# Mutating a minibinder against a STAS/SEC14 domain protein

The surface this binder covers consists mainly of a strand near the target's N-terminus and a neighbouring helix. The target is a STAS/SEC14 domain-containing protein from Pseudodesulfovibrio, and the binder is a 69-residue miniprotein whose third strand pairs with that target strand. All structures and changes in binding described here come from computation, not from measurement.

Target sequence: MNYTACIQPMGTYLKVTVSGTMESLEDLTDFADLLRKLSDEYGLNWALLDERRLRKHFDILDAYNLAEADITAEAAARGVRMACLPHPEDLEFARNIETIMHNRSISYRVFTDQKDAEAWLTR

Starting binder: MSLKELIREALRRDFGDIFSSLDDDFEVEIESFKDGRYIYVVAKDKDDVKLYFIFSKKAFEELLEEYRR

Structure prediction before any mutation:
Amino acid sequence: MNYTACIQPMGTYLKVTVSGTMESLEDLTDFADLLRKLSDEYGLNWALLDERRLRKHFDILDAYNLAEADITAEAAARGVRMACLPHPEDLEFARNIETIMHNRSISYRVFTDQKDAEAWLTR
Amino acid sequence: MSLKELIREALRRDFGDIFSSLDDDFEVEIESFKDGRYIYVVAKDKDDVKLYFIFSKKAFEELLEEYRR
Repeated sequence: MNYTACIQPMGTYLKVTVSGTMESLEDLTDFADLLRKLSDEYGLNWALLDERRLRKHFDILDAYNLAEADITAEAAARGVRMACLPHPEDLEFARNIETIMHNRSISYRVFTDQKDAEAWLTR
Repeated sequence: MSLKELIREALRRDFGDIFSSLDDDFEVEIESFKDGRYIYVVAKDKDDVKLYFIFSKKAFEELLEEYRR
């Protein structure tokens, strides 16, 4: 795995900008755990996930396995709210994630326009 | 060039105008996570607001190699 990220507080939400590649479910789980730690530190459960420069090289089965994990159930209980800006080549994958997360009662929505994502996240 | 200066240069390059309003020597603190699989850098802006920058181990090693050349 080879990625970098920047986490910035934006008042009521965290702006998370990620660049590089994630190649396994372990990468995604580790990153989710890091975000949970930072969410607790800032006291914020809402996030803008700017993943437009991040490629994910794992399949939809891995996404279903993540959806069944205890960390996902914990996120639902905490009332997390996430707006995602995916890499264009990962848009279909991100839409599948949106559906999977909705079925787990997680507020996760995919956008292609940053202003639309921010408007949804802050209303 | 110190390690902290190397990190400041990389962050300016990779995250653009986030640092346009920061001093050249903004405070930097380096921590490891998950037994050193990740390095995160805590920086503070002029209002003492913390920003976190995360490097996977491989990304951080590539940064160090680039600046040794």

Each design adds one mutation to the best design so far and is compared with it.

## Phenylalanine 15 to leucine

What happens when leucine replaces this ring in the binder's first helix?

The result is a predicted loss. Phe15 rests against the target's Thr4, Ala5 and Cys6, whereas leucine meets Cys6 and Thr17, and the salt bridge from binder Lys50 to target Glu41 disappears. The broad ring probably covers the strand better. The starting design stays.

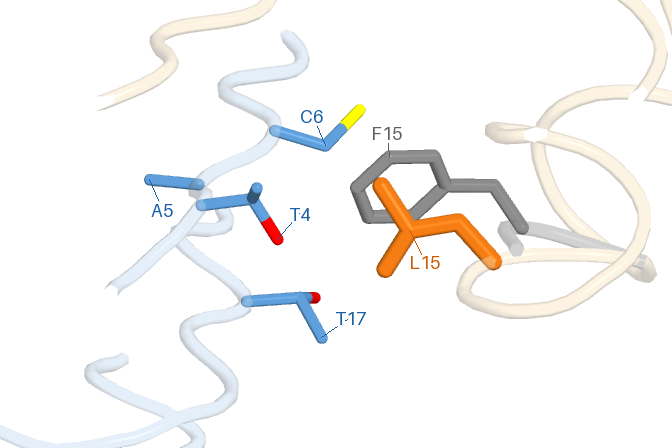
Phenylalanine 15 to leucine, with the old side chain in gray, the new one in orange and target Thr4, Ala5, Cys6 and Thr17 in blue. Throughout, dashed lines are the polar contacts of just the one model drawn; the discussion ignores those that don't recur across predictions.

## Serine 56 to leucine

How does leucine fare at this position in the binder's third strand?

The design is far less likely to bind, by the model. Ser56 hydrogen-bonds to the backbone of target Tyr3 through both its backbone and its hydroxyl. With leucine, no reliable placement of the binder emerges. Added bulk and the missing hydroxyl may both disturb the strand pairing.

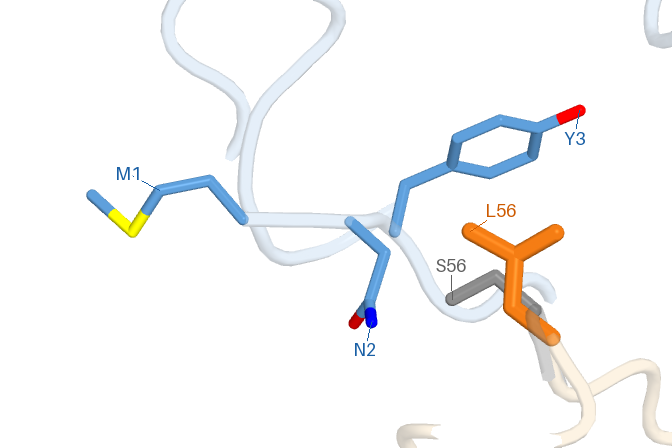
Serine 56 to leucine, with target Met1, Asn2 and Tyr3.

## Phenylalanine 53 to aspartate

What does an acidic side chain do midway along the same strand?

It brings a large predicted loss. Phe53 lies against target Cys6, but with aspartate the model cannot settle on a complex. A charge that needs water or a partner probably suits this nonpolar contact badly.

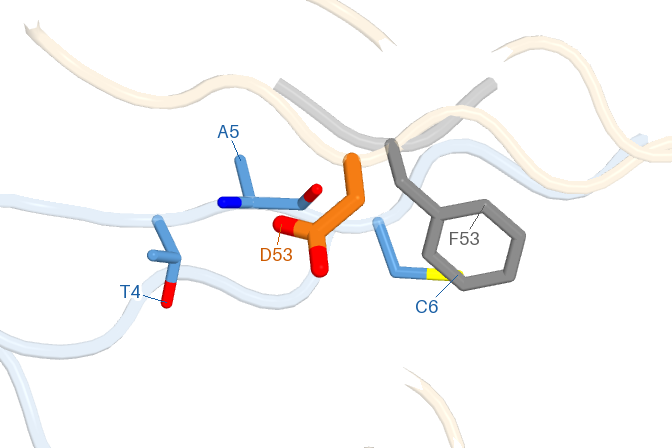
Phenylalanine 53 to aspartate, laid onto the earlier pose, with target Thr4, Ala5 and Cys6.

## Alanine 59 to valine

How does a slightly larger side chain affect the binder's second helix?

Predicted binding is essentially unchanged. Ala59 only grazes the target's Asn2, Tyr3 and Thr4. Valine makes fuller contact with Asn2, but binder Glu62 loses its hydrogen bond to that residue, so the effects may cancel. Alanine is kept.

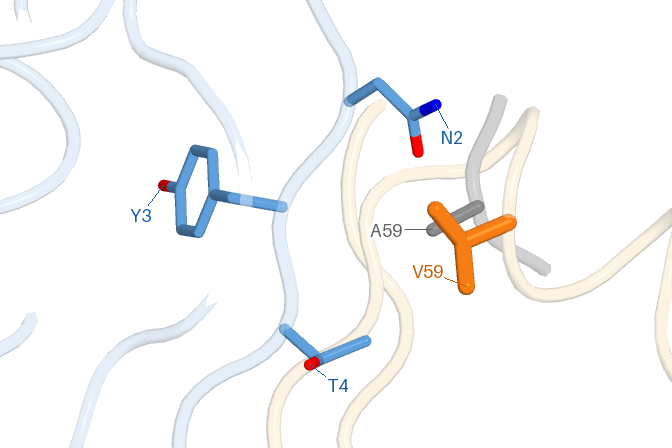
Alanine 59 to valine, with target Asn2, Tyr3 and Thr4.

## Arginine 37 to lysine

What follows from exchanging one positive residue for another in a binder loop?

The exchange gives a predicted gain. Lysine keeps arginine's salt bridges to target Glu26 and Asp30 and also nestles against Asp30, although binder Tyr52 loses side-chain contact with target Ile7. The slimmer side chain may fit this acidic patch more closely. This becomes the best design so far, and Lys37 is carried forward.

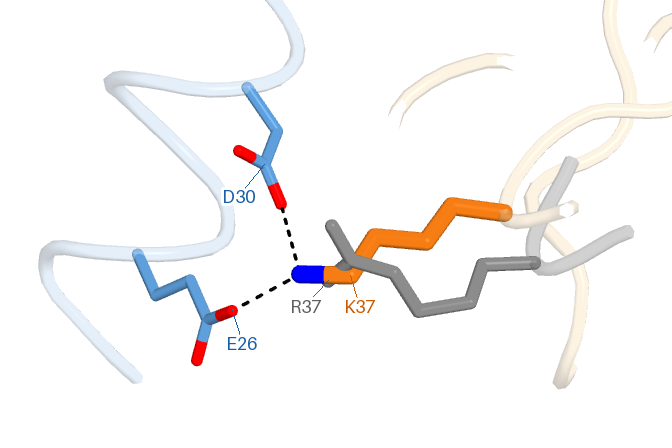
Arginine 37 to lysine, with target Glu26 and Asp30.

## Isoleucine 54 to threonine

What is the effect of a smaller, polar residue here in the third strand?

This design is a much poorer predicted binder. Threonine keeps the backbone hydrogen bond to target Ala5 but gives up isoleucine's contacts with target Ile7 and Leu34. Binder Ser56 also loses its backbone pairing with target Tyr3. The nonpolar patch between the target's strand and helix seems to need a larger hydrophobic partner.

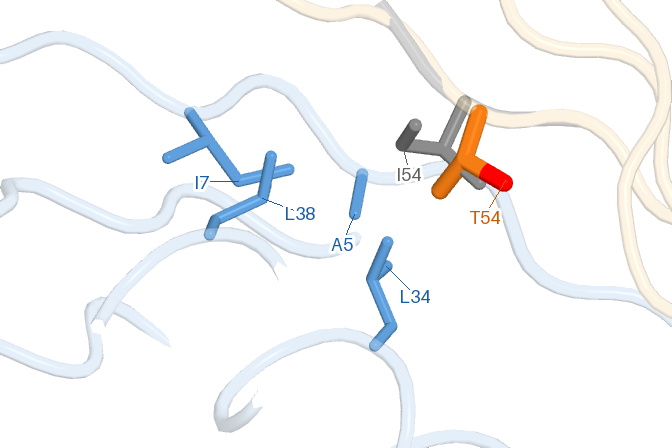
Isoleucine 54 to threonine, with target Ala5, Ile7, Leu34 and Leu38.

## Alanine 59 to glutamine

How does a long, polar side chain do in the second helix?

It is inferior by the score. Like alanine, glutamine only brushes the target's Asn2, Tyr3 and Thr4, while binder Ser56 loses its hydrogen bonds to Tyr3. Since valine is tolerated, glutamine's length or polarity may be what unsettles the nearby strand.

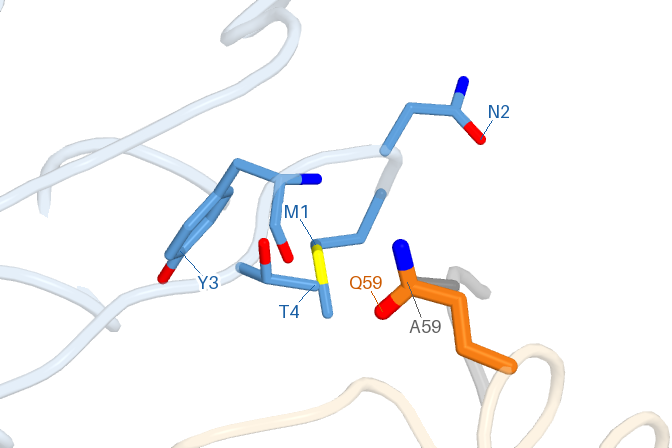
Alanine 59 to glutamine, with target Met1, Asn2, Tyr3 and Thr4.

## Aspartate 14 to glutamate

What happens when this acid in the first helix grows by one carbon?

Binding becomes less likely, by the model. Asp14 hydrogen-bonds to target Thr4 and, through its backbone, to target Arg53. Glutamate makes no lasting contact with the target. The charge is the same, so the shorter reach probably matters.

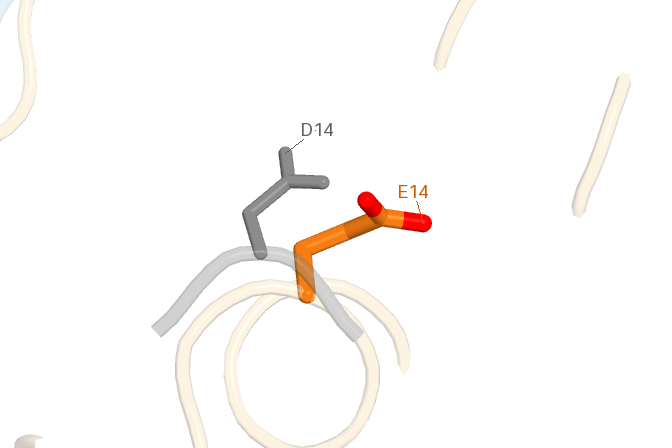
Aspartate 14 to glutamate, with the old binder laid onto the new pose and no target residue close enough to draw.

## Phenylalanine 53 to glutamine

How does a neutral amide compare with the ring in the third strand?

Glutamine makes a poorer predicted binder. Where Phe53 sits against target Cys6, it only skims Thr4, Ala5 and Cys6, and binder Tyr38 loses touch with target Leu34. Even without a charge, a polar group seems a poor substitute for nonpolar surface here.

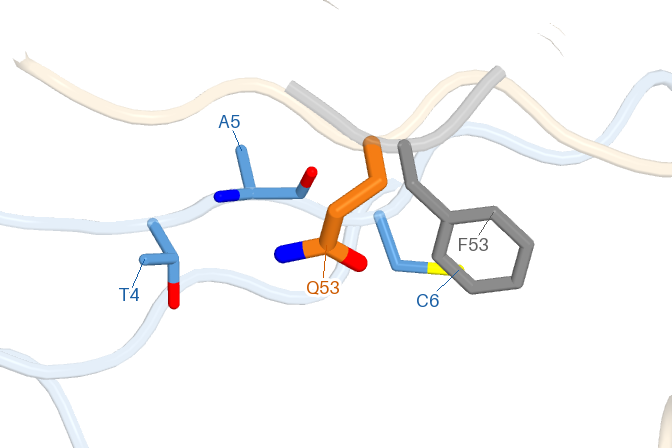
Phenylalanine 53 to glutamine, with target Thr4, Ala5 and Cys6.

## Lysine 50 to leucine

What comes of trading a charge for a hydrophobic group early in the third strand?

A predicted loss follows. Lys50 forms a salt bridge with target Glu41 and a backbone hydrogen bond to target Tyr42. Leucine keeps neither and hardly reaches the target's Gln8 and Pro9, so it appears to offer little in return.

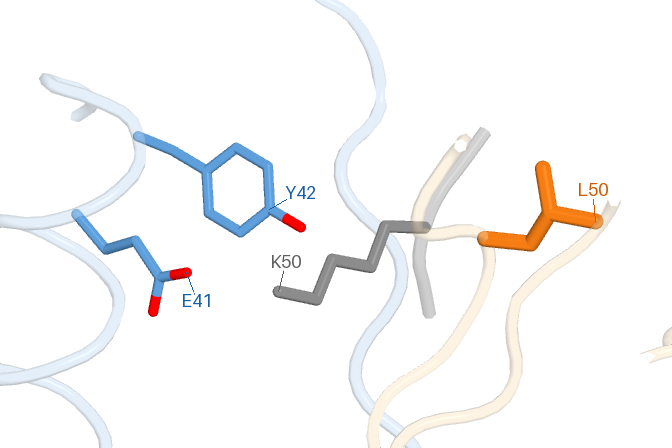
Lysine 50 to leucine, with target Glu41 and Tyr42.

## Phenylalanine 53 to lysine

What does a positive charge do in place of this ring?

The design is far inferior by the score. Lysine leaves target Cys6 to touch Thr4 and hydrogen-bond with Asn2. Binder Asp17 gains a salt bridge to target Arg53, but binder Tyr38 comes away from target Tyr3 and Leu34. The new polar bonds apparently cannot repay the lost nonpolar contact.

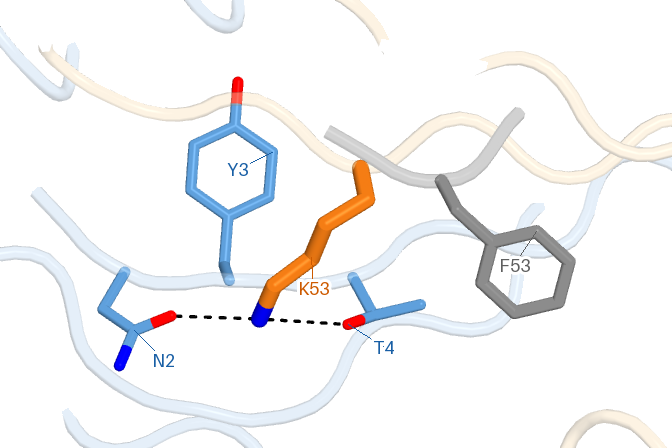
Phenylalanine 53 to lysine, with the old binder laid onto the new pose and target Asn2, Tyr3 and Thr4 drawn.

## Serine 56 to threonine

How does an extra methyl group affect this third-strand position?

The prediction stays about level. Threonine keeps serine's hydrogen bonds to the backbone of target Tyr3 and adds contact with Met1. Serine's hydrogen bond to target Asn2 goes, while the backbone of binder Ala59 gains one. Set beside leucine, this suggests that a small, hydroxyl-bearing residue suits the site. Serine stays.

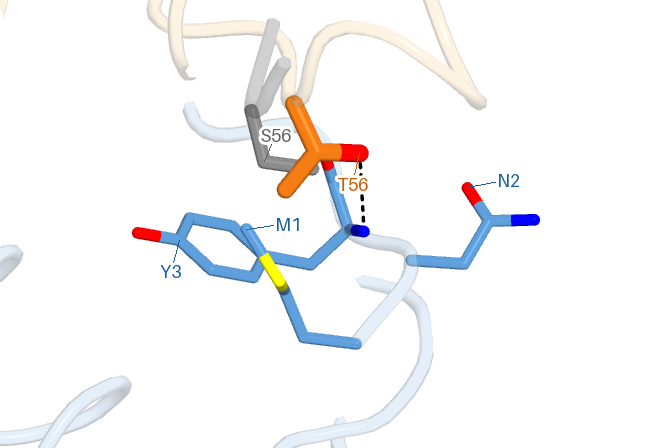
Serine 56 to threonine, with target Met1, Asn2 and Tyr3.

## Phenylalanine 53 to asparagine

How does a shorter amide fare at position 53?

It is less likely to bind than the phenylalanine design, by the model. Asparagine trades the contact with target Cys6 for a hydrogen bond to the backbone of Ala5, and binder Lys50 lets go of target Glu41 and Tyr42. Across these substitutions, polarity seems costly and charge costlier.

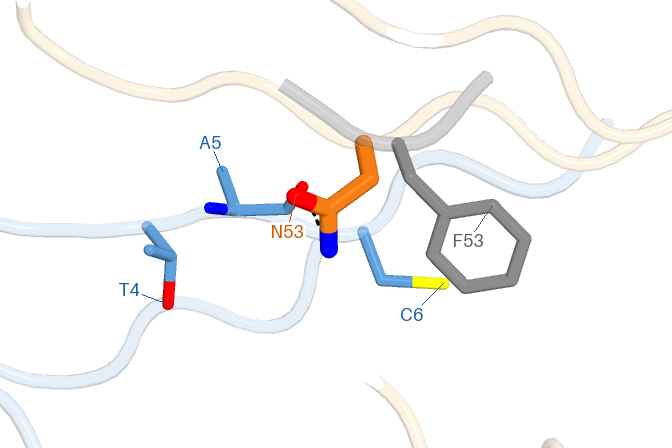
Phenylalanine 53 to asparagine, with target Thr4, Ala5 and Cys6.

## Phenylalanine 55 to histidine

What happens when one ring replaces another in the third strand?

Histidine brings a predicted loss. Both rings lean on target Thr4, but the hydroxyl of binder Ser56 no longer bonds to target Tyr3, and binder Lys50 loses its salt bridge to target Glu41. The smaller, more polar ring may support the strand less well, though its own contacts do not explain the result.

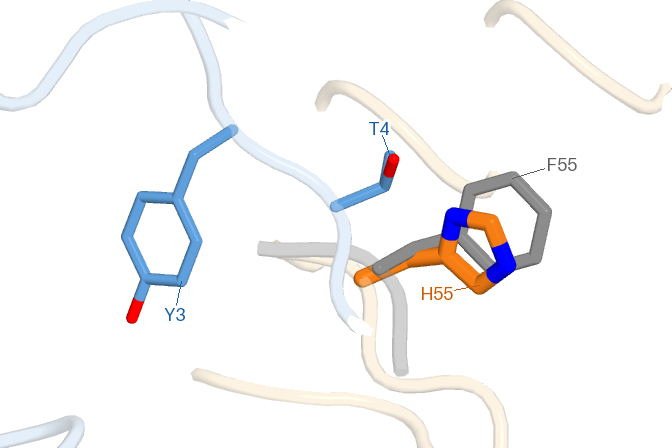
Phenylalanine 55 to histidine, with target Tyr3 and Thr4.

## Phenylalanine 33 to asparagine

What does a small amide do in place of this ring in a binder loop?

It yields a large predicted gain. Phe33 lies against the target's Leu34 and Lys37, whereas asparagine has no persistent target contact. The first helix changes partners: binder Phe15 and Ile18 leave target Cys6, and Ile18 also leaves Gln8. Phe15 now reaches target Ser19, Ile18 meets target Arg53, and binder Asp17 forms a salt bridge with that arginine.

Removing the ring may let the binder settle more favorably, but the contacts do not establish why. This is now the best design so far, carrying both Asn33 and Lys37.

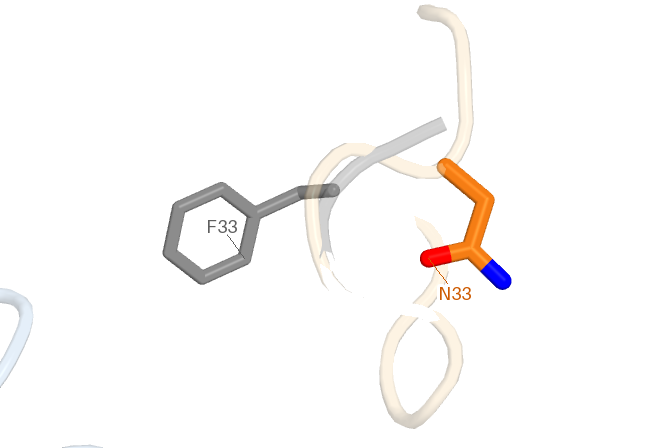
Phenylalanine 33 to asparagine, with the old binder laid onto the new pose and no target residue close enough to draw.

## Phenylalanine 15 to glutamate

How does an acid fare at this position in the first helix?

The design is a poorer predicted binder. Phe15 now spans the target's Thr4, Ala5, Thr17 and Ser19. Glutamate holds on to none of them, and the binder sits differently. Together with the leucine result, this points to a need for a broad nonpolar side chain.

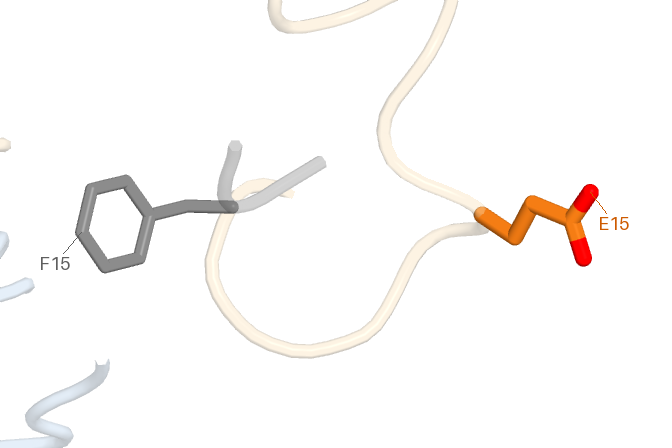
Phenylalanine 15 to glutamate, with the old binder laid onto the new pose and no target residue close enough to draw.

## Isoleucine 18 to alanine

What follows from trimming this first-helix side chain to a methyl group?

The predicted loss is large. Ile18 rests on target Arg53, while alanine only grazes target Cys6 and Gln8. Salt bridges from binder Asp17 to target Arg53 and from binder Asp35 to target Lys37 vanish, and binder Phe15 slips from target Ser19 back to Cys6. Isoleucine's bulk probably holds the helix in place.

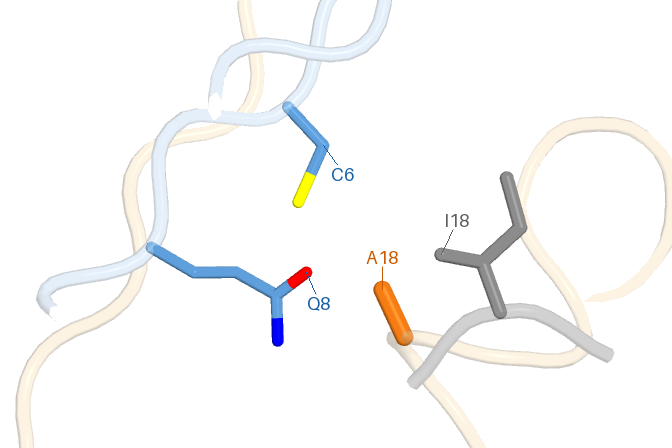
Isoleucine 18 to alanine, with the old binder laid onto the new pose and target Cys6 and Gln8 drawn.

## Isoleucine 54 to phenylalanine

How does an aromatic ring compare with isoleucine in the third strand?

The two are about equal by the score. Each keeps the backbone bond to target Ala5 and contacts target Ile7, Leu34 and Leu38. Given the threonine result, hydrophobic bulk seems to matter more than exact shape. Isoleucine is retained.

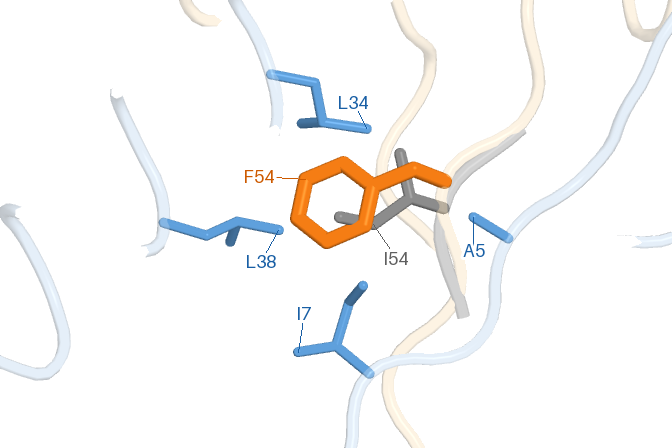
Isoleucine 54 to phenylalanine, with target Ala5, Ile7, Leu34 and Leu38.

## What this target wants from a binder

The best design overall combines arginine 37 to lysine with phenylalanine 33 to asparagine. It is a far better predicted binder than the start, and its interface is modelled with confidence.

Final binder: MSLKELIREALRRDFGDIFSSLDDDFEVEIESNKDGKYIYVVAKDKDDVKLYFIFSKKAFEELLEEYRR

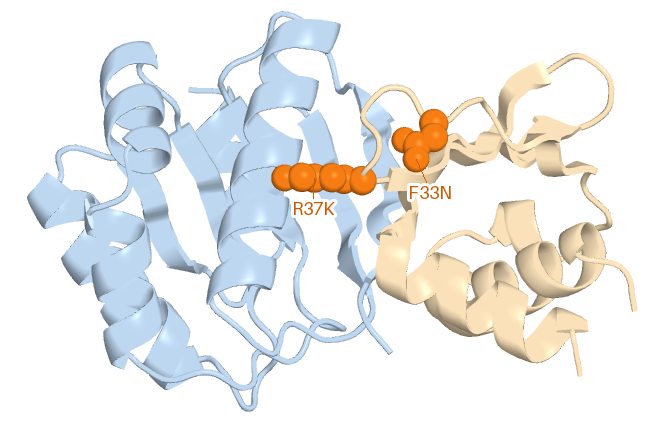
The whole final complex, with the target in pale blue, the binder in pale orange and the side chains that differ from the start as orange spheres.

The predictions favor an intact strand pairing, with binder Tyr52, Ile54 and Ser56 bonded backbone to backbone with target Ile7, Ala5 and Tyr3. Along the binder's strand, they favor phenylalanine at 53 and 55 against target Cys6 and Thr4, a large hydrophobic residue at 54, and serine or threonine at 56.

In the binder's first helix, they favor Phe15 across the target's strands and Ile18 against target Arg53. Around the edges, they prefer the short Asp14, lysine at 37 near target Asp30, lysine over leucine at 50, and alanine or valine at 59.

By the model, the changes to avoid are polar or charged residues at binder positions 53 to 55, leucine at 56, and less nonpolar bulk at 15 or 18. A hydrophobic contact is not always worth keeping, however: at binder position 33, the predictions strongly favor an asparagine with no steady target contact over a ring that touches the target's helix.